Design review of a minibinder against a bacterial acyl-CoA thioesterase

The target was a bacterial acyl-CoA thioesterase, with this sequence: MVGQQFVHRTEVRVRFGDTDPYGIVYFVSYFRYCHRAIEEYLRALGLKPEETFRNVGEGFGLPIVEAQCRFLRPARYGDLLVVETRIQELRPRALIFAFEFFPTGGQDLLARGTANLVAINRQWQAIEIPARVRQILTQTAGKPGNG

The starting minibinder had this sequence: SVFSEKTKEFIVNTSAAALAEPGGFGAALGKNIKLNAFLYLPRAEKDLLELKLYGAKELKEKFEKKGDSKENKKIVEFLKKNIEETEKELKELN

Backbone model:
């Protein structure tokens, strides 16, 4: 379906509150970074996150129902990170994002993760991703990653 | 809470094990941490902060019970500050 994959890059400064007593990024913080990265990914495509995660007028939601992260190298207070976000898989009712975390200006993979989003109606039943949203998600084939 | 009790228990136990090691969370490298939950905007930020707060409170209790070593005292003081900051952040979301 997607010919070339759009990859969005989100910069994150590791703040004091993001870290443990040793100055190492606490794992919950990575999930907050992932959530922000999804928001920025959607904005880059022209979708408003506040109308995509939950759209009262159109009667759908696209909540995150599962997320995971594997930690490979530590990140520290004061670090500047890049979160590379891409669609790993676009299913009829689900959207799986993949994330890779790097130090800014480096290629050492710090962490990788995924987030699964499932489209639902007002009755919390799984539905197909609305065609308007799916079309936008697929229209980015061959966009910015095509250097 | 939108997080299962199993998810919350896993987070607390994993964090406690990491904090018991020199180097903190860095000692848990290679582990895969999974969250099962429904996260909506604007609720996702609140839900993740509530998970952080829950974890910090549980960890503070655990390290308080380990005794008064210099290391445990530092961890407890950090967690007190972390709790305070997280509660403030949650209040600002309302």
């Amino acid at each position: 379906m997607v010919g070339q994959q759009f990859v969005h890059r989100t910069e994150v400064r590791v703040r004091f509150g993001d870290t443990d007593p040793y100055g190492i990024v606490y794992f919950v913080s990575y999930f907050r970074y992932c959530h922000r990265a999804i928001e920025e990914y959607l904005r880059a495509l022209g979708l408003k996150p506040e109308e995509t995660f939950r759209n009262v007028g159109e009667g759908f939601g696209l909540p995150i129902v599962e997320a995971q992260c594997r930690f490979l190298r530590p990140a520290r207070y004061g670090d500047l990170l890049v979160v590379e976000t891409r669609i790993q898989e676009l299913r009829p009712r689900a959207l799986i994002f993949a994330f890779e975390f790097f130090p800014t200006g480096g290629q050492d993979l710090l962490a990788r993760g995924t987030a699964n989003l499932v489209a639902i109606n007002r009755q919390w039943q799984a539905i197909e991703i609305p065609a308007r949203v799916r079309q936008i998600l697929t229209q980015t084939a061959g966009k910015p990653g095509n250097g | 809470s939108v997080f299962s009790e199993k998810t919350k228990e896993f987070i607390v136990n994993t964090s406690a094990a990491a904090l018991a090691e020199p180097g903190g969370f860095g000692a848990a490298l290679g582990k895969n941490i999974k969250l099962n939950a429904f996260l909506y905007l604007p609720r996702a930020e609140k839900d993740l902060l509530e998970l952080k707060l829950y974890g910090a409170k549980e960890l503070k209790e655990k390290f308080e019970k380990k005794g008064d070593s210099k290391e445990n005292k530092k961890i407890v003081e950090f967690l007190k500050k972390n709790i305070e900051e997280t509660e403030k952040e949650l209040k600002e979301l309302n």

The binding outcomes below were computed from the interfaces of predicted structures, and nothing was measured.

Round 1 made N82Q in the starting design, which served as the first template, and the substitution was expected to leave binding about as it was. In the binder's third helix, N82 had only grazed target G17 and T19, whereas the longer glutamine hydrogen-bonded to their backbones. That added polar contact brought no evident benefit, and N82 stayed.

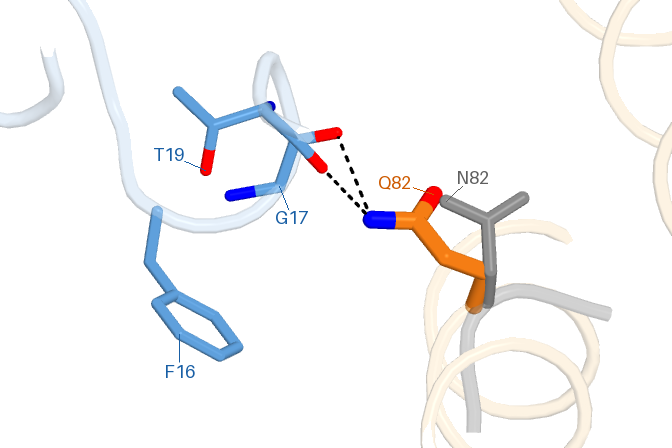
N82Q is shown with target F16, G17 and T19, with the old side chain in gray, the new one in orange and target residues in blue. These views use one predicted model apiece and draw its polar contacts as dashes; the text goes by what most predictions agree on, which may be fewer bonds.

With A28L/F38V/K52M in place in round 2, the target was predicted to be engaged better than by the template. In the binder's loops, L28 reached target F27, where alanine had made no lasting contact, and V38 kept target P63 and W124 but lost V65. In the second helix, K52 had hydrogen-bonded to the target G17 backbone while sitting near the like charge of target R32. M52 instead rested against target Y26 and V28.

Elsewhere, binder L51 gained target V28 and binder F78 gained target F16, while binder S15 and Y40 lost some packing. Added hydrophobic contact and relief of charge repulsion were plausible causes, but no substitution was tested alone. All three entered the template.

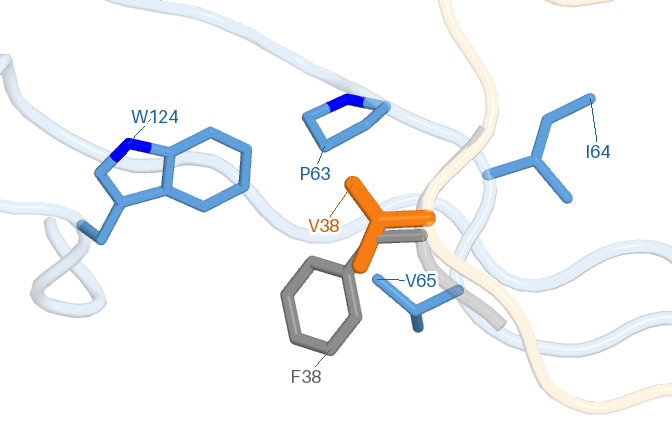
F38V is shown with target P63, I64, V65 and W124.

Relative to the template, F25N/L35K/L39F in round 3 seemed in the prediction to strongly disfavor complex formation. The variant could not be placed reliably on the target. Binder loop residue F25 had lain against target D20 and Y26, strand residue L35 had covered target F31, and loop residue L39 had paired with the target I64 backbone. Making two hydrophobic side chains polar may have done the damage, though the individual effects could not be separated. The template was unchanged.

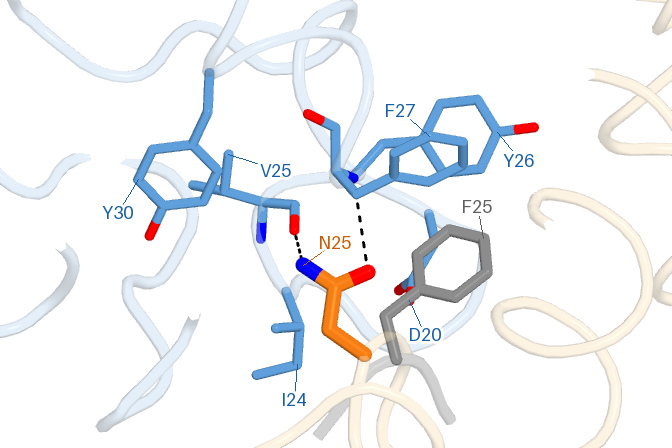
F25N is shown with target D20, I24, Y26 and F27.

Round 4 tried N82F, a probable wash for predicted binding. The template's N82 had hydrogen-bonded to the target G17 backbone, and phenylalanine gave that up for glancing contact with target G17, T19 and Y26. Together with round 1, this suggested that hydrogen bonding at this position mattered little. N82 was retained.

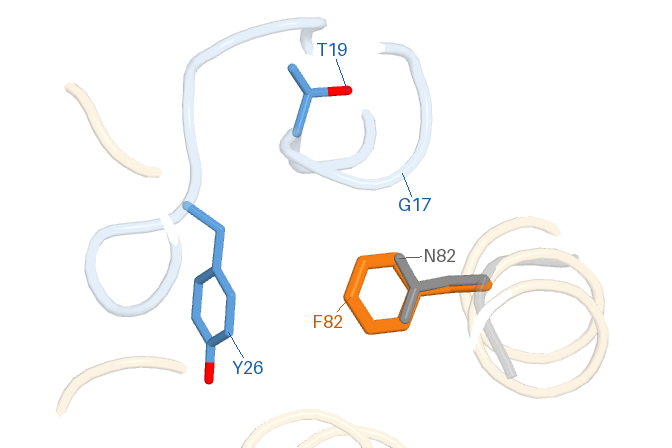
N82F is shown with target G17, T19 and Y26.

The short version for L35R in round 5 was much worse predicted binding. In the binder's strand, L35 had rested on target F31 while its backbone paired with target A67, and with arginine no dependable complex emerged. A long, charged side chain probably suited this aromatic surface poorly, which also made L35K a reasonable suspect in round 3. Leucine stayed.

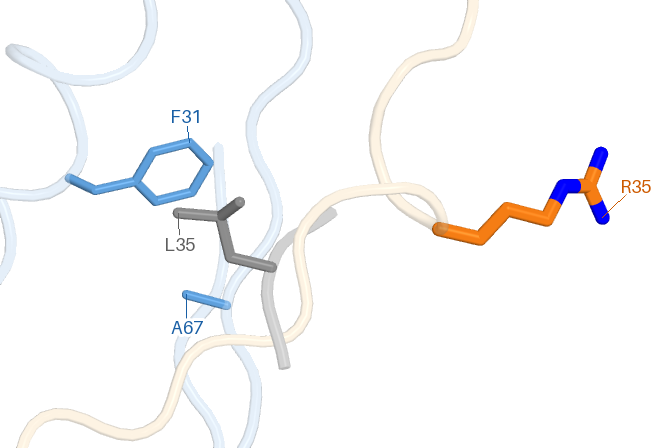
L35R is laid onto the earlier design's pose, with target F31 and A67.

With G30Y/N32T/I33F installed in round 6, the design was predicted to be a roughly equivalent binder. Along the binder's strand, Y30 kept the backbone bonds to target R70 and F71 and added contact with target L72. T32 exchanged a hydrogen bond to target Q68 for packing, and F33 met target F27, F31 and F71 as isoleucine had. Binder K31 lost its backbone pairing with target F71. Gains and losses may have cancelled, and none of the substitutions was kept.

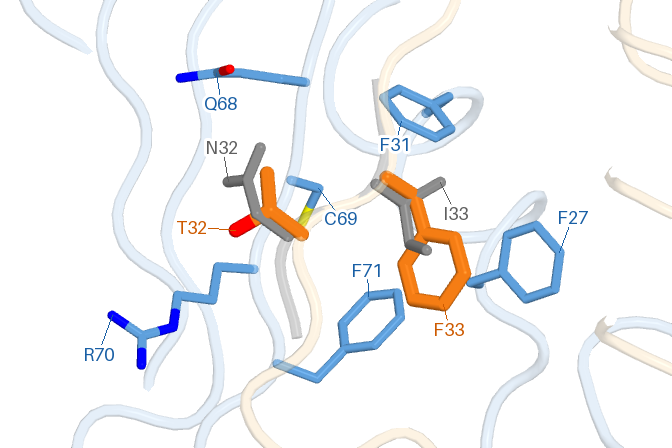
I33F and N32T are shown with target F27, F31, Q68, C69, R70 and F71.

In round 7, L29Y/L35F/L39P was expected to weaken binding. Binder loop residue Y29 added target I24 and L72 to the leucine's contacts, and F35 preserved those of L35. P39 touched target P63 and W124 but lost the backbone bond to target I64. Binder A37 also lost its pairing with target V65, and binder Y40 and L51 shed some packing. Proline lacks an amide hydrogen and restricts the backbone, so disrupted pairing was a likely cause, though not an isolated one. The template stood.

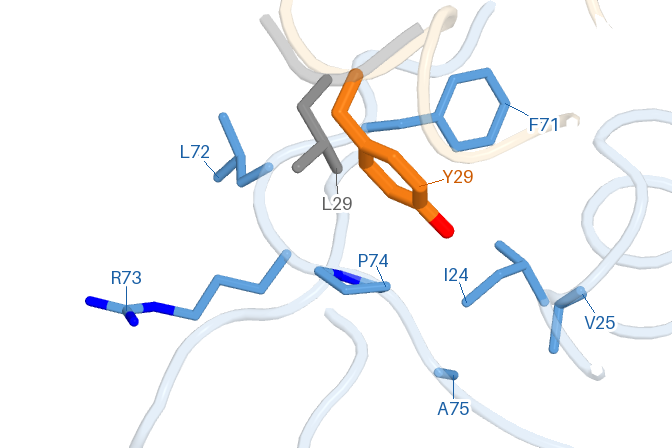
L29Y is shown with target I24, F71, L72, R73 and P74.

With G26A/R43H/E77D in place in round 8, the modelled binder engaged the target better than the template did. Binder loop position 26 only brushed target I24 before and after. Neither loop position 43 nor position 77 in the third helix held a consistent target contact in either form. The contacts did not explain the gain. All three substitutions were carried forward.

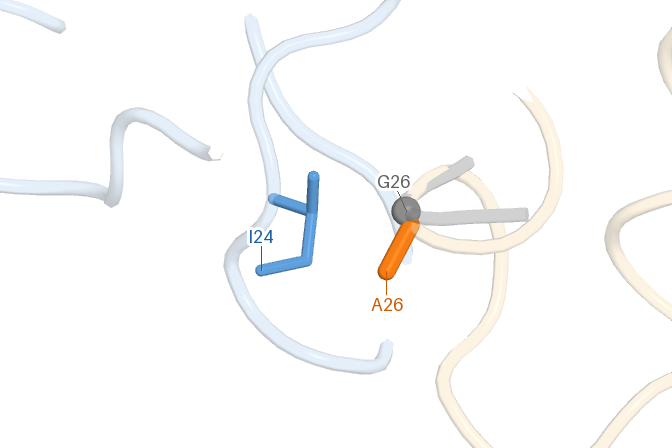
G26A is shown with target I24.

Compared with the template, L19F/I33E/L41F in round 9 was predicted to disfavor complex formation heavily, and no trustworthy arrangement was found. In the binder's first helix, L19 had contacted target D20 and P21, while loop residue L41 had lain among target H35, E39, P49 and F53. Binder I33 had faced target F27, F31 and F71, where burying a carboxylate would probably be costly, although either new phenylalanine might also have crowded its site. The variant was dropped.

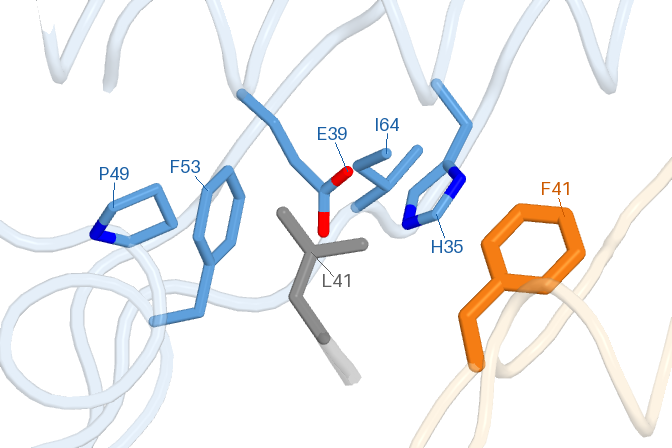
L41F is laid onto the earlier design's pose, with target H35, E39, P49, F53 and I64.

Round 10 brought L35V/L48F/F78M, a probable impairment of computed binding. Binder V35 kept the leucine's partners, and F48 in the second helix added target H35 to target F31 and R32. In the third helix, M78 retained target F16 and P21 but lost the ring's contact with target T19 and D20, although binder N82 gained a bond to the target T19 backbone. Thinner coverage of that region may have contributed, as may altered fit around target F31. Nothing was carried forward.

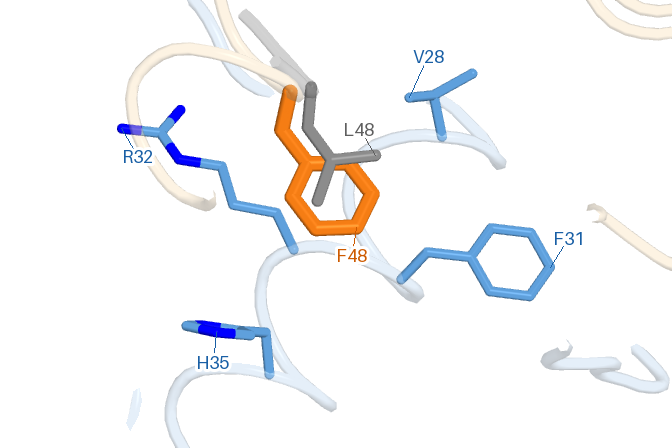
L48F is shown with target V28, F31, R32 and H35.

For E21Q in round 11, the prediction in short was better binding. This binder loop residue skimmed target Y22 as either glutamate or glutamine, so the contacts offered no explanation. Removing a negative charge in the neighborhood of target D20 might have helped, but that remained conjecture. Q21 joined the template.

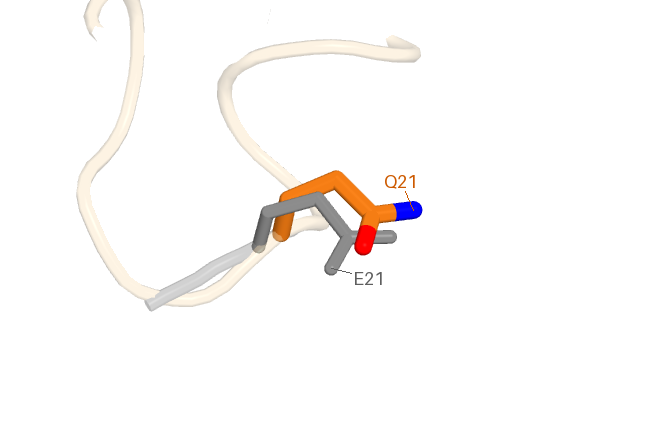
E21Q is shown with no target residue close enough to be drawn.

With G23N/L28F/E85D installed in round 12, the design was predicted to be an inferior binder. In the binder's loop, N23 stayed at the fringe of target D20, Y22 and I24, and F28 met target F27 as leucine had. In the third helix, the shorter D85 largely withdrew from target F16. Binder T14 lost target F27, and binder G30 lost its bond to target R70. The bulkier F28 may have displaced its neighbors, but it was not tested alone. The template was kept.

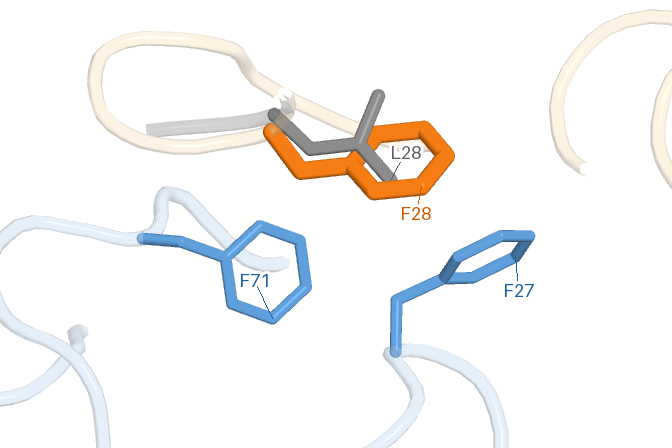
L28F is shown with target F27 and F71.

In round 13, E45H was expected to weaken binding. E45, in the binder's second helix, had formed a salt bridge with target R32, whereas histidine made only marginal contact with target R32 and H35. A mostly neutral ring probably could not replace the carboxylate as a partner for arginine. E45 stayed.

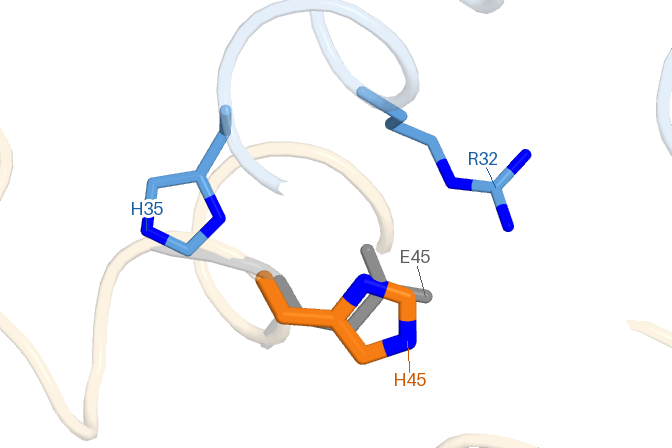
E45H is shown with target R32 and H35.

With G23A/E45W/F78Y in place in round 14, predicted engagement of the target was far worse than with the template, and no credible binding mode remained. Binder G23 had been peripheral, but tryptophan removed the charge with which E45 had paired with target R32. Tyrosine added a hydroxyl where binder F78 had fitted against target F16, T19, D20 and P21. The lost salt bridge probably contributed, and added bulk may have compounded it. None was adopted.

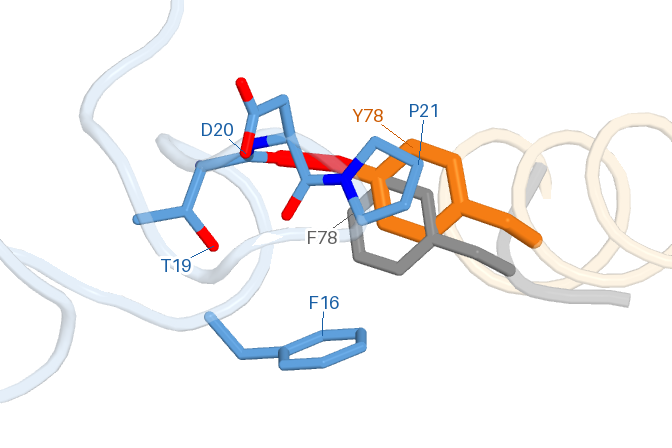
F78Y is shown with target F16, T19, D20 and P21.

Relative to the template, K31Q/L41Y/E45L in round 15 seemed to sharply disfavor the modelled complex. Binder Q31 kept its backbone pairing with target F71. Y41 stayed on target F53 but traded target H35 for E50, and L45 lost the salt bridge to target R32. Binder Y40 shifted partners, while binder T14 and L29 lost target F27 and L72, respectively. Removing E45 again accompanied a decline, though the larger residue at binder position 41 may have shared the blame. The template remained.

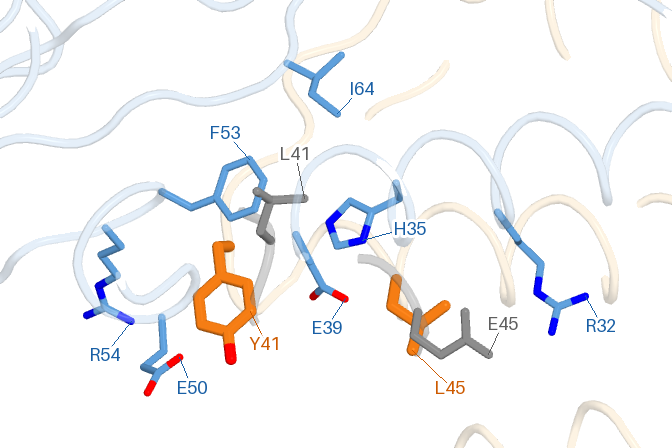
L41Y and E45L are shown with target R32, H35, E39, E50 and F53.

Round 16 made P42S, a probable large improvement in predicted binding. Proline in this binder loop had no stable target contact, and serine only brushed target E39 and E50. Its neighbors changed more: binder L41 gained target I64 and L117, and binder Y40 left target F53 and R54 for I120. Releasing the proline's constraint plausibly let the loop settle L41 further into a hydrophobic pocket. S42 was kept.

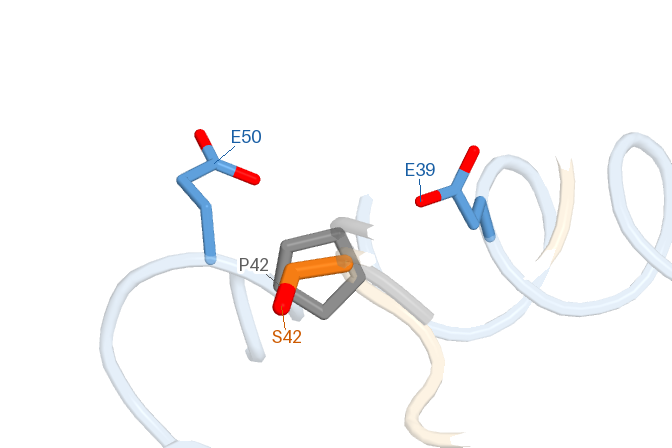
P42S is shown with target E39 and E50.

The best design came from round 16 and carried E21Q/G26A/A28L/F38V/P42S/R43H/K52M/E77D. It had a confidently modelled interface and was predicted to bind far better than the start. Its sequence was: SVFSEKTKEFIVNTSAAALAQPGGFAALLGKNIKLNAVLYLSHAEKDLLELMLYGAKELKEKFEKKGDSKENKKIVDFLKKNIEETEKELKELN

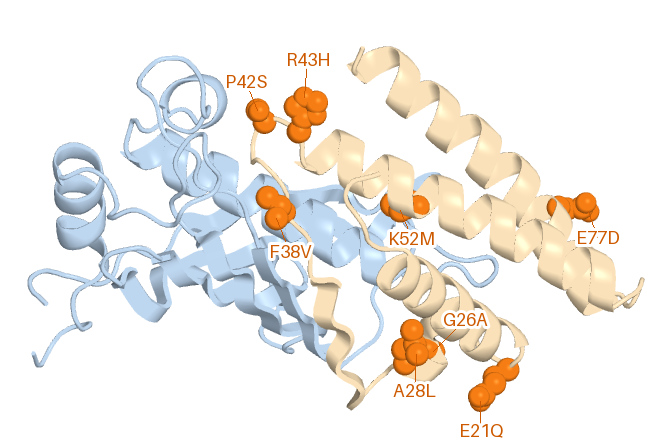
The whole final complex is shown with the target in pale blue, the binder in pale orange and the side chains that differ from the start as orange spheres.

Overall, the predictions favored a binder whose strand and following loop, from G30 to L39, paired with the target backbone between I64 and F71. Binder I33 and L35 supplied hydrophobic side chains to the aromatic patch of target F27, F31 and F71, supported by binder F25 and L28. Phenylalanine appeared tolerable at binder position 33. At one end of the strand, binder L29 covered target F71 through P74. Beyond the other, binder L41 sat among target I38, P49, F53, I64 and L117, with serine preferred to proline beside it.

On the binder's helices, the favored arrangement put acidic E45 and E89 against target R32, nonpolar L48, L51 and M52 along the target surface from Y26 to R32, and F78 over target F16 and T19 through P21. Binder position 82 was permissive, and some gains came from loop or helix positions with little direct contact.

The clearest things to avoid for predicted binding were arginine at binder position 35 and loss of the acid at 45. Evidence from combined substitutions alone also argued against charge at binder position 33, a small polar residue at 25, proline at 39, aromatic rings at 41 and replacement of F78.